User: Which surface of the target does this antibody Fv cover? The target is a transposase Tc1-like domain-containing protein from Euteleosteomorpha.

Target: MAKTKELSKDTRNKIVDLHQAGKTESAIGKQLGVKKSTVGAIIRKWKTYKTTDNLPQSGAPRKISPRGVKMITRTVSKNPRTTQEDLVNDLQRAGTKVTKTTISNTLRRQGLKSCSAKRVPPA

Starting heavy chain (HC) and light chain (LC): VH: QVQLQQSGAELVRPGTSVKVSCKASGYTFTDEYMQWIKQRPGQGLEWIGVIDPDDGETDYNANFKGKATLTADKSSSIVYMQLSSLTSDDSAVYFCARPGSDDTPGFGYWGQGTTLTVSS VL: DVVMTQTPLSLPVSLGDQASISCSSSQSVYYEYSGNNLHWYLQKPGQSPKLLIYKASNRASGVPDRFSGSGSGTYFTLKISRVEAEDLGVYFCSQVYDRPYTFGGGTKLEIK

Structure prediction before any mutation:
């Protein structure tokens, strides 16, 4: 039934996990008891924005922009020893003032370890 | 037992089109995406695109838009890839692939490959 | 597009040696709820690729425990603790995170 419709965060994220595993939208819907159209909408949102959260709330000001997220992700990729202070300085030079906490949360959402003042050991 | 059986080798002239098939068996055909991958001789792997065999929806690598067309026939459990306006750069082995069993991501099952030779 | 950079291109070994292959991505391939969308394959001559490791560190069914994967986000390593003759061939990493899906350039594991 469509009326129950605010899918839980866990269900939205499982839809993406199964999609990433290569299941079709129809198979995901059948497995999770979710309409195929709802599955498809969640997958399309994730493909575009890499999130399953509601877009109007997700786009609120004072976040690091998508461009800023890409920049800090690239910086950490190129130099695994990057510190949170390095990233604050990079964003500040690009015109964005943020806290270390905001950077840490952003990196966690991107799958990178939180940077610290300490050097990251070699892999 | 999951099997992806591809059509045989093709020797074709430049400027023509070819259609490669991938017959799926041993699973519910409409449950899994089907991917296509190109491998030129002695070179790496390049993702061509994907089809949802349930509804026919496709997504292509931009490098293959206008070159490759994926279709699926649910009644026969076959995915087709058509390559058009062939040049020598299209000479390669082409694989179909699907995910592994038990929701294992990546490309867990591969067809045997179809060798395409475009010769003038 | 996510660029996958794989090193070395060729890795000569003696049987019984440890081997280590690296793969880096130009963007993170991590998603909090699906993990690291990085997979490893072995292709033997004349054969299709075979999945070895999925999600950076999980061995596929039937893969011996001498194969191990590690890493997160943008840097990943495949290790073979004791190379056997059946391990020879070309190794590829791939990301299945953002389309177009992309592969590393390959590492040929071969006898010295």
């Amino acid at each position: 039934m469509a009326k129950t419709k605010e899918l839980s965060k866990d269900t939205r994220n499982k839809i993406v996990d199964l999609h990433q595993a290569g299941k079709t939208e129809s198979a995901i819907g059948k497995q999770l008891g979710v309409k195929k159209s709802t599955v498809g909408a969640i997958i399309r949102k994730w493909k575009t924005y890499k999130t399953t959260d509601n877009l109007p709330q997700s786009g609120a000001p004072r976040k690091i922009s998508p461009r800023g997220v890409k920049m800090i992700t690239r910086t950490v990729s190129k130099n695994p020893r990057t510190t949170q202070e390095d990233l604050v300085n990079d964003l500040q030079r690009a015109g964005t003032k943020v806290t270390k906490t905001t950077i840490s949360n952003t990196l966690r959402r991107q799958g990178l370890k939180s940077c610290s003042a300490k050097r990251v050991p070699p892999a | 037992q999951v099997q992806l059986q591809q059509s045989g080798a093709e020797l074709v002239r430049p400027g023509t089109s070819v259609k490669v098939s991938c017959k799926a068996s041993g699973y519910t055909f409409t449950d899994e995406y089907m991917q296509w991958i190109k491998q030129r001789p002695g070179q790496g792997l390049e993702w061509i695109g994907v089809i949802d065999p349930d509804d026919g929806e496709t997504d292509y690598n931009a490098n293959f838009k206008g070159k490759a067309t994926l279709t699926a026939d649910k009644s026969s459990s076959i995915v087709y890839m058509q390559l058009s306006s062939l040049t020598s750069d299209d000479s390669a082995v082409y694989f179909c692939a699907r995910p592994g069993s038990d929701d294992t991501p990546g490309f867990g099952y591969w067809g045997q490959g179809t060798t395409l030779t475009v010769s003038s | 597009d996510v660029v996958m950079t794989q090193t070395p291109l060729s890795l000569p070994v003696s049987l019984g040696d440890q081997a280590s292959i690296s793969c880096s991505s130009s963007q993170s391939v991590y998603y909090e709820y699906s993990g690291n969308n990085l997979h490893w394959y072995l292709q033997k001559p004349g054969q299709s690729p075979k999945l070895l490791i999925y999600k950076a560190s999980n061995r596929a069914s039937g893969v011996p425990d001498r194969f191990s994967g590690s890493g997160s986000g943008t840097y990943f390593t495949l290790k073979i603790s004791r190379v056997e003759a059946e391990d020879l061939g070309v190794y590829f990493c791939s990301q299945v995170y953002d389309r177009p899906y992309t592969f590393g350039g390959g590492t040929k594991l071969e006898i010295k």

Model: It mainly covers the target's helix from N13 to A21 and the G22–T24 loop, reaching out to K36, W46, K50 and a patch around Q110. Numbering is sequential along each chain, and residues without an HC or LC label belong to the target. All structures and binding effects here are model predictions, not experimental findings.

User: What does the first trial, LC Y30V, do?

Model: It ranks far lower than the start. The CDR-L1 tyrosine rests against Q110 and G111, which valine may be too short to reach, although the model cannot place this variant reliably.

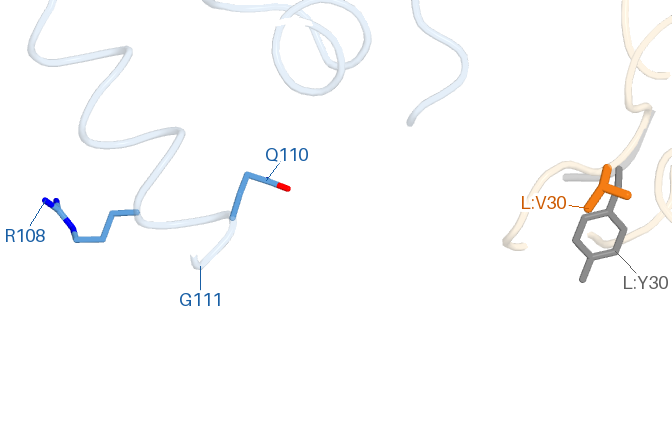
LC Y30V near R108, Q110 and G111, with the old side chain gray, the new one orange and target residues blue. Each close-up shows one of several predicted models, with close polar atoms joined by dashes; the discussion ignores those that don't recur across predictions.

User: And HC T104E, in CDR-H3?

Model: The design is much less likely to bind, by the model. Threonine only grazes A21, and glutamate yields no dependable structure, so the contacts leave the loss unexplained.

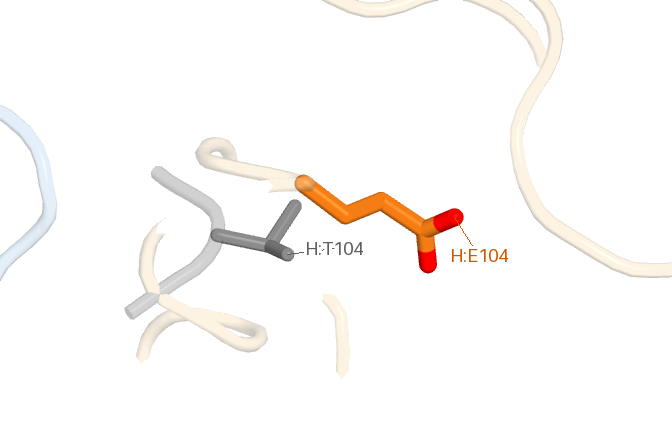
HC T104E, with no target residue close enough to draw.

User: What about HC P99Y and P105Y with LC Y31H and N37S?

Model: The set is predicted to be very harmful. Originally both prolines lie against A21, LC Y31 hydrogen-bonds to N13, and LC N37 to Q20. Tyrosines might crowd A21, but the new arrangement is uncertain and no substitution can be singled out.

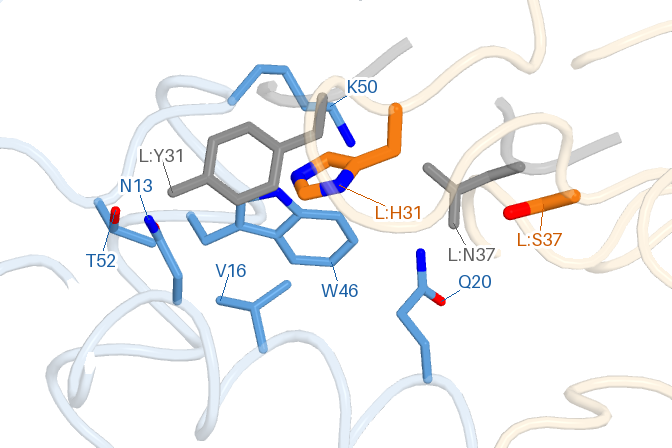
LC Y31H and N37S with N13, V16, Q20, W46 and K50.

User: How does LC Y33D fare?

Model: It is predicted to destabilize the complex greatly. The tyrosine packs against N13. No trustworthy structure emerges, but aspartate plausibly loses that packing while adding negative charge near a helix carrying D10 and D17.

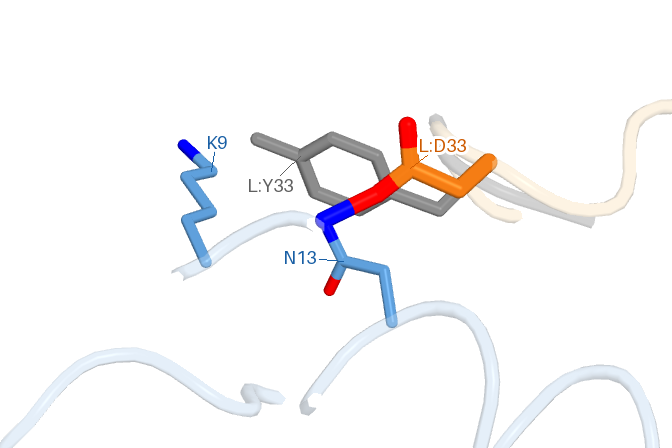
LC Y33D beside K9 and N13.

User: What if LC Y30 becomes phenylalanine, Y30F?

Model: That is predicted to be harmless, ranking about level with the start, which remains the running best. The ring still covers Q110 and G111, though LC N37 loses its hydrogen bond to Q20. Set beside valine, this suggests the ring matters more than the hydroxyl.

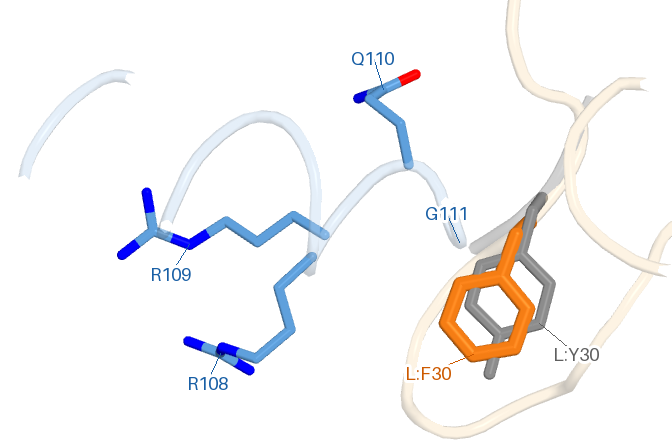
LC Y30F with R108, R109, Q110 and G111.

User: Next are HC Y33L and P53V with LC Y30Q and Y97F.

Model: Together they rank far lower, with no reliable placement. HC Y33 normally hydrogen-bonds to H19 and lies along G22–T24, while HC P53 just brushes T24. LC Y97 sits against W46 and K50. Losing the rings at HC 33 and LC 30 could explain the drop, but neither is isolated.

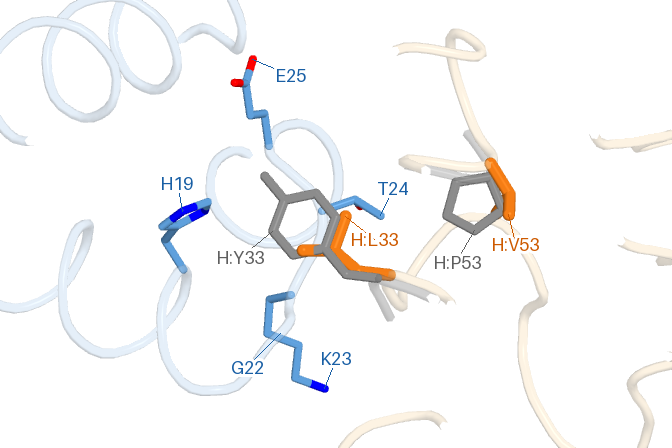
HC Y33L and P53V with H19 and G22–E25.

User: What happens with LC Y31M alone?

Model: Binding becomes less likely, by the model. Tyrosine bonds to N13 and packs against V16 and W46. Methionine's position is unresolved, but it lacks a comparable hydrogen-bonding group, which may contribute.

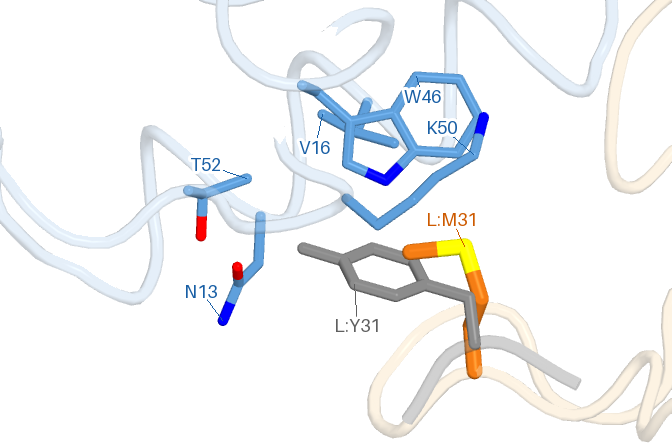
LC Y31M with N13, V16, W46 and K50.

User: And HC Y33W?

Model: The prediction is a large destabilization. Tryptophan lacks the hydroxyl available to H19, and its wider ring may fit poorly against G22–T24. That is inference, since the variant has no convincing docked structure.

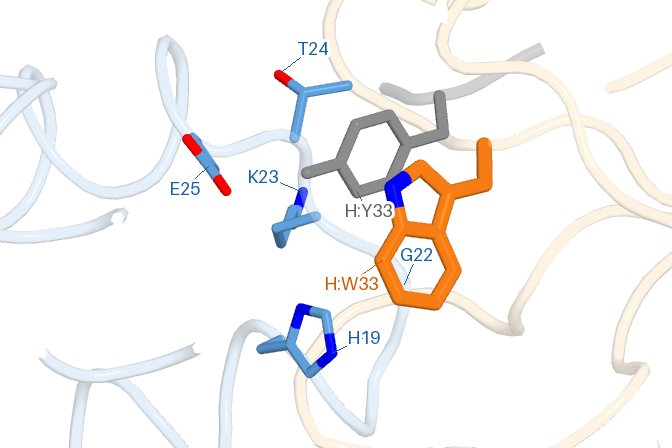
HC Y33W with H19 and G22–E25.

User: What does HC D54S do in CDR-H2?

Model: It ranks lower. Aspartate packs against S26 and forms a salt bridge with K36, whereas neutral serine hardly reaches that lysine. LC S28 and Y30 also lose contacts with Q110 and G111, so the cost may extend beyond the charge pair.

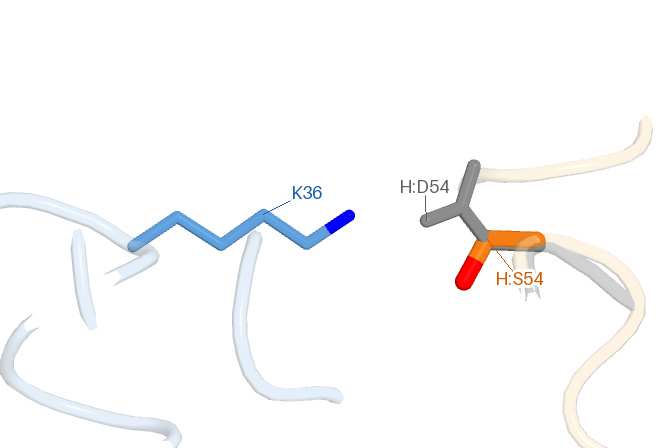
HC D54S near K36, with the old binder laid onto the new pose.

User: How about HC P105H?

Model: It is predicted to be helpful and becomes the running best. Proline only packs against A21. Histidine keeps that contact, adds packing on Q20, and hydrogen-bonds to both the side chain and backbone of D17, using a polar ring to do what proline cannot.

Nearby, the salt bridge to K23 passes from HC D103 to HC D102, and LC S34 replaces LC N37 and V96 in bonding to Q20.

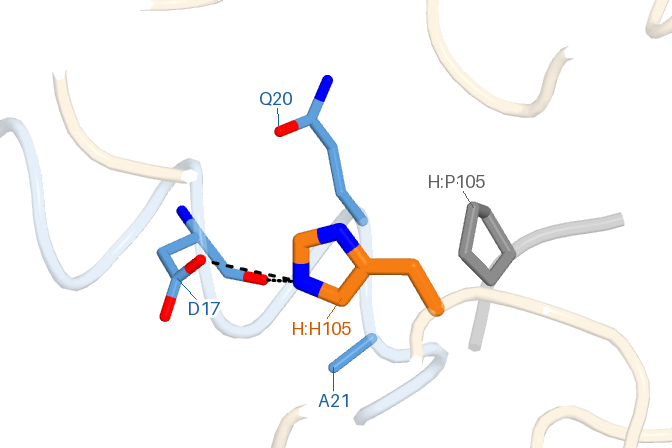
HC P105H with D17, Q20 and A21.

User: With that histidine in place, what does HC E32K do?

Model: The design is more likely to bind, by the model, so the lysine is carried forward too. The contacts do not explain why: glutamate has a salt bridge with K23, while lysine only skims A21–T24. Perhaps, with HC D102 also pairing with K23, another acid there is unfavorable.

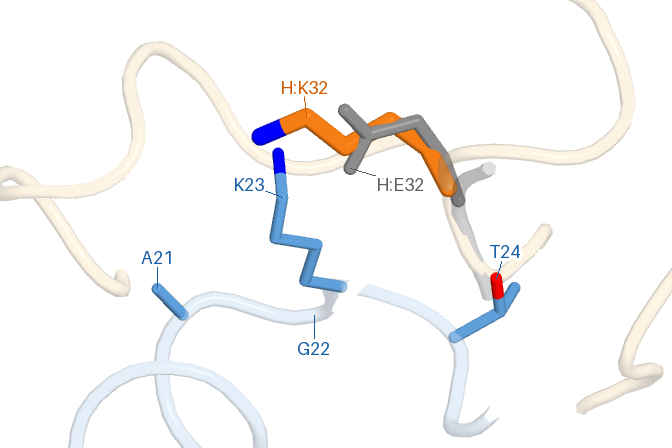
HC E32K beside A21–T24.

User: What about HC K32Y with LC Y31F, Y97S and R99Y?

Model: The rank is essentially unchanged, and the running best stands. HC Y32 packs against K23, and LC Y99 replaces a like-charge approach to K47 with packing, while HC D59 gains a salt bridge there. However, LC F31 loses the N13 bond, and LC S97 gives up W46 and K50 packing, bonding to Q20 through its backbone. Gains and losses may cancel.

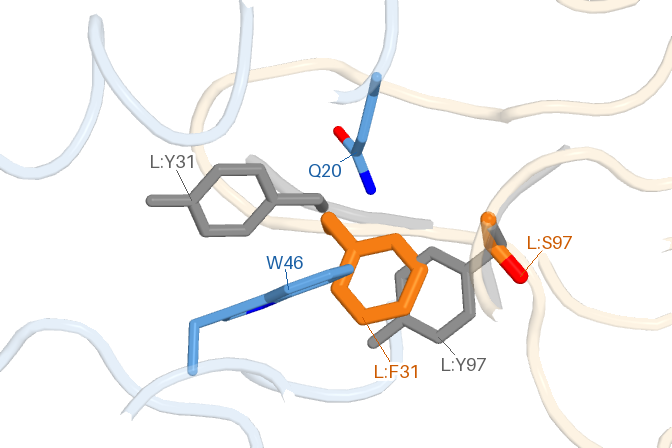
LC Y31F and Y97S near Q20 and W46, with the old binder laid onto the new pose.

User: And HC P99N and D102E with LC V29L and Y31Q?

Model: This combination is predicted to stabilize the complex, and all of it enters the running best. HC N99 keeps proline's packing on A21 and G22 and adds a hydrogen bond to the Q20 backbone. The longer HC E102 retains the K23 salt bridge and reaches Q31 of the target.

LC Q31 trades the N13, V16 and W46 contacts for a hydrogen bond to Q20, while LC 29 has no steady contact either way. HC K32 now also bonds to the A21 backbone. The polar network seems to improve, but the credit cannot be divided.

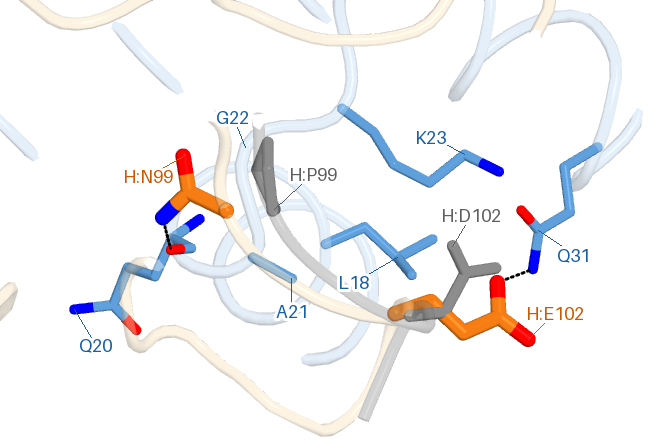
HC D102E and P99N with L18, Q20–K23 and the target's Q31.

User: Then HC K32E, E57D and H105E with LC Q31Y?

Model: These rank far below the running best and give no credible complex. They remove the side chains bonding to A21 (HC K32), D17 (HC H105) and Q20 (LC Q31); HC E57 has no lasting contact. Glutamate at HC 105 could repel D17, though that is not tested separately.

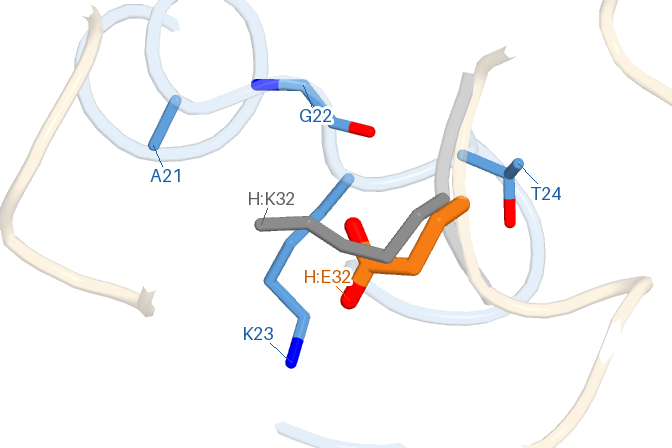
HC K32E near A21–T24, with the variant laid onto the earlier design's pose.

User: How do HC D52L and G100K with LC S34N and Y97K fare?

Model: They make binding far less likely, by the model. Beforehand, HC D52 packs against T24, HC G100 grazes A21, LC S34 bonds to D17, and LC Y97 lies against W46 and K50. A lysine facing K50 may be repelled, but without a reliable structure the cause stays open.

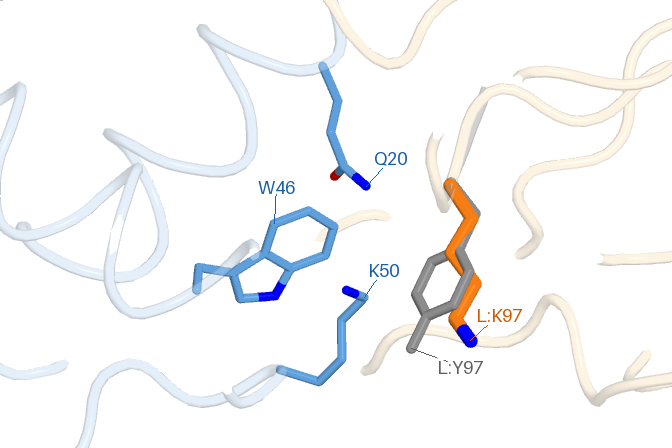
LC Y97K near Q20, W46 and K50, with the variant laid onto the earlier design's pose.

User: What about HC K32I, D52L and D55G with LC Y97L?

Model: The predicted harm is large. HC I32 and L52 still pack against the G22–T24 loop, but isoleucine loses the A21 hydrogen bond. HC G55 escapes E25's like charge yet gives up K36, as does the unchanged HC D54. LC L97 keeps only W46, and the bonds from HC Y33 to H19 and LC Q31 to Q20 disappear. Packing alone apparently cannot replace these polar contacts.

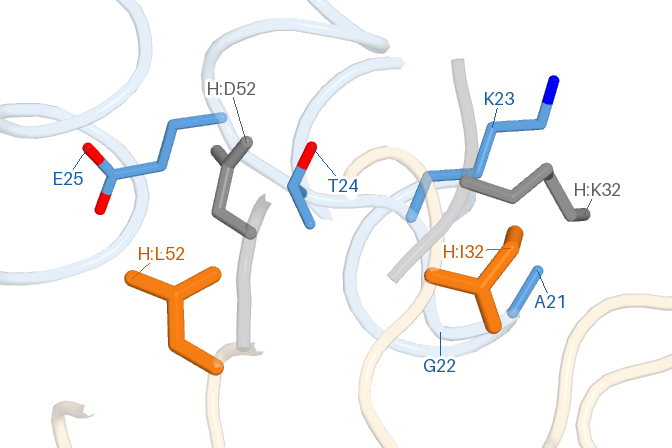
HC K32I and D52L beside A21–E25.

User: And HC D31N?

Model: It is predicted to be harmless, with no real gain, so it is not kept. Asparagine preserves the A27 packing and the backbone hydrogen bond to T24, neither of which needs a charge. HC D54 loses its K36 salt bridge at no evident cost, so that pair alone may not explain the D54S result.

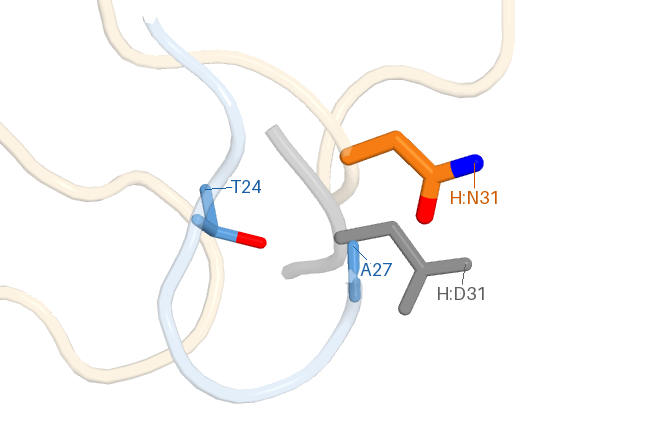
HC D31N with T24 and A27.

User: Which design is best overall, and what does this target want?

Model: The best carries HC E32K, P99N, D102E and P105H with LC V29L and Y31Q. It ranks far higher than the start, with a confidently predicted interface.

Final sequences: VH: QVQLQQSGAELVRPGTSVKVSCKASGYTFTDKYMQWIKQRPGQGLEWIGVIDPDDGETDYNANFKGKATLTADKSSSIVYMQLSSLTSDDSAVYFCARNGSEDTHGFGYWGQGTTLTVSS VL: DVVMTQTPLSLPVSLGDQASISCSSSQSLYQEYSGNNLHWYLQKPGQSPKLLIYKASNRASGVPDRFSGSGSGTYFTLKISRVEAEDLGVYFCSQVYDRPYTFGGGTKLEIK

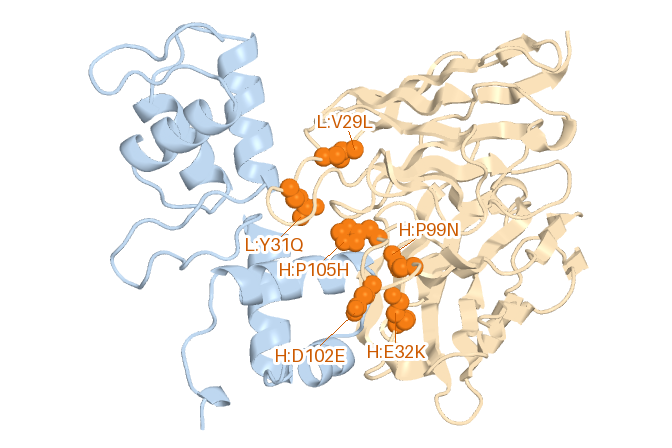
The whole final complex, with the target pale blue, the binder pale orange and changed side chains as orange spheres.

The predictions favor hydrogen-bonding side chains along D17–A21, most clearly histidine at HC 105. Asparagine at HC 99 and glutamine at LC 31 fit that pattern, though their support comes only as part of a group. Along G22–T24 they favor tyrosine at HC 33 and lysine over glutamate at HC 32. Acids meet the target's lysines: HC 102 at K23, HC 54 and 55 at K36, and LC 98 at K50. LC Y33 covers N13, and LC Y97 covers W46. An aromatic ring at LC 30 is favored in the starting design, although its contact is absent from the final interface.

The predictions argue against valine at LC 30, methionine at LC 31, aspartate at LC 33, tryptophan at HC 33, serine at HC 54 and glutamate at HC 104.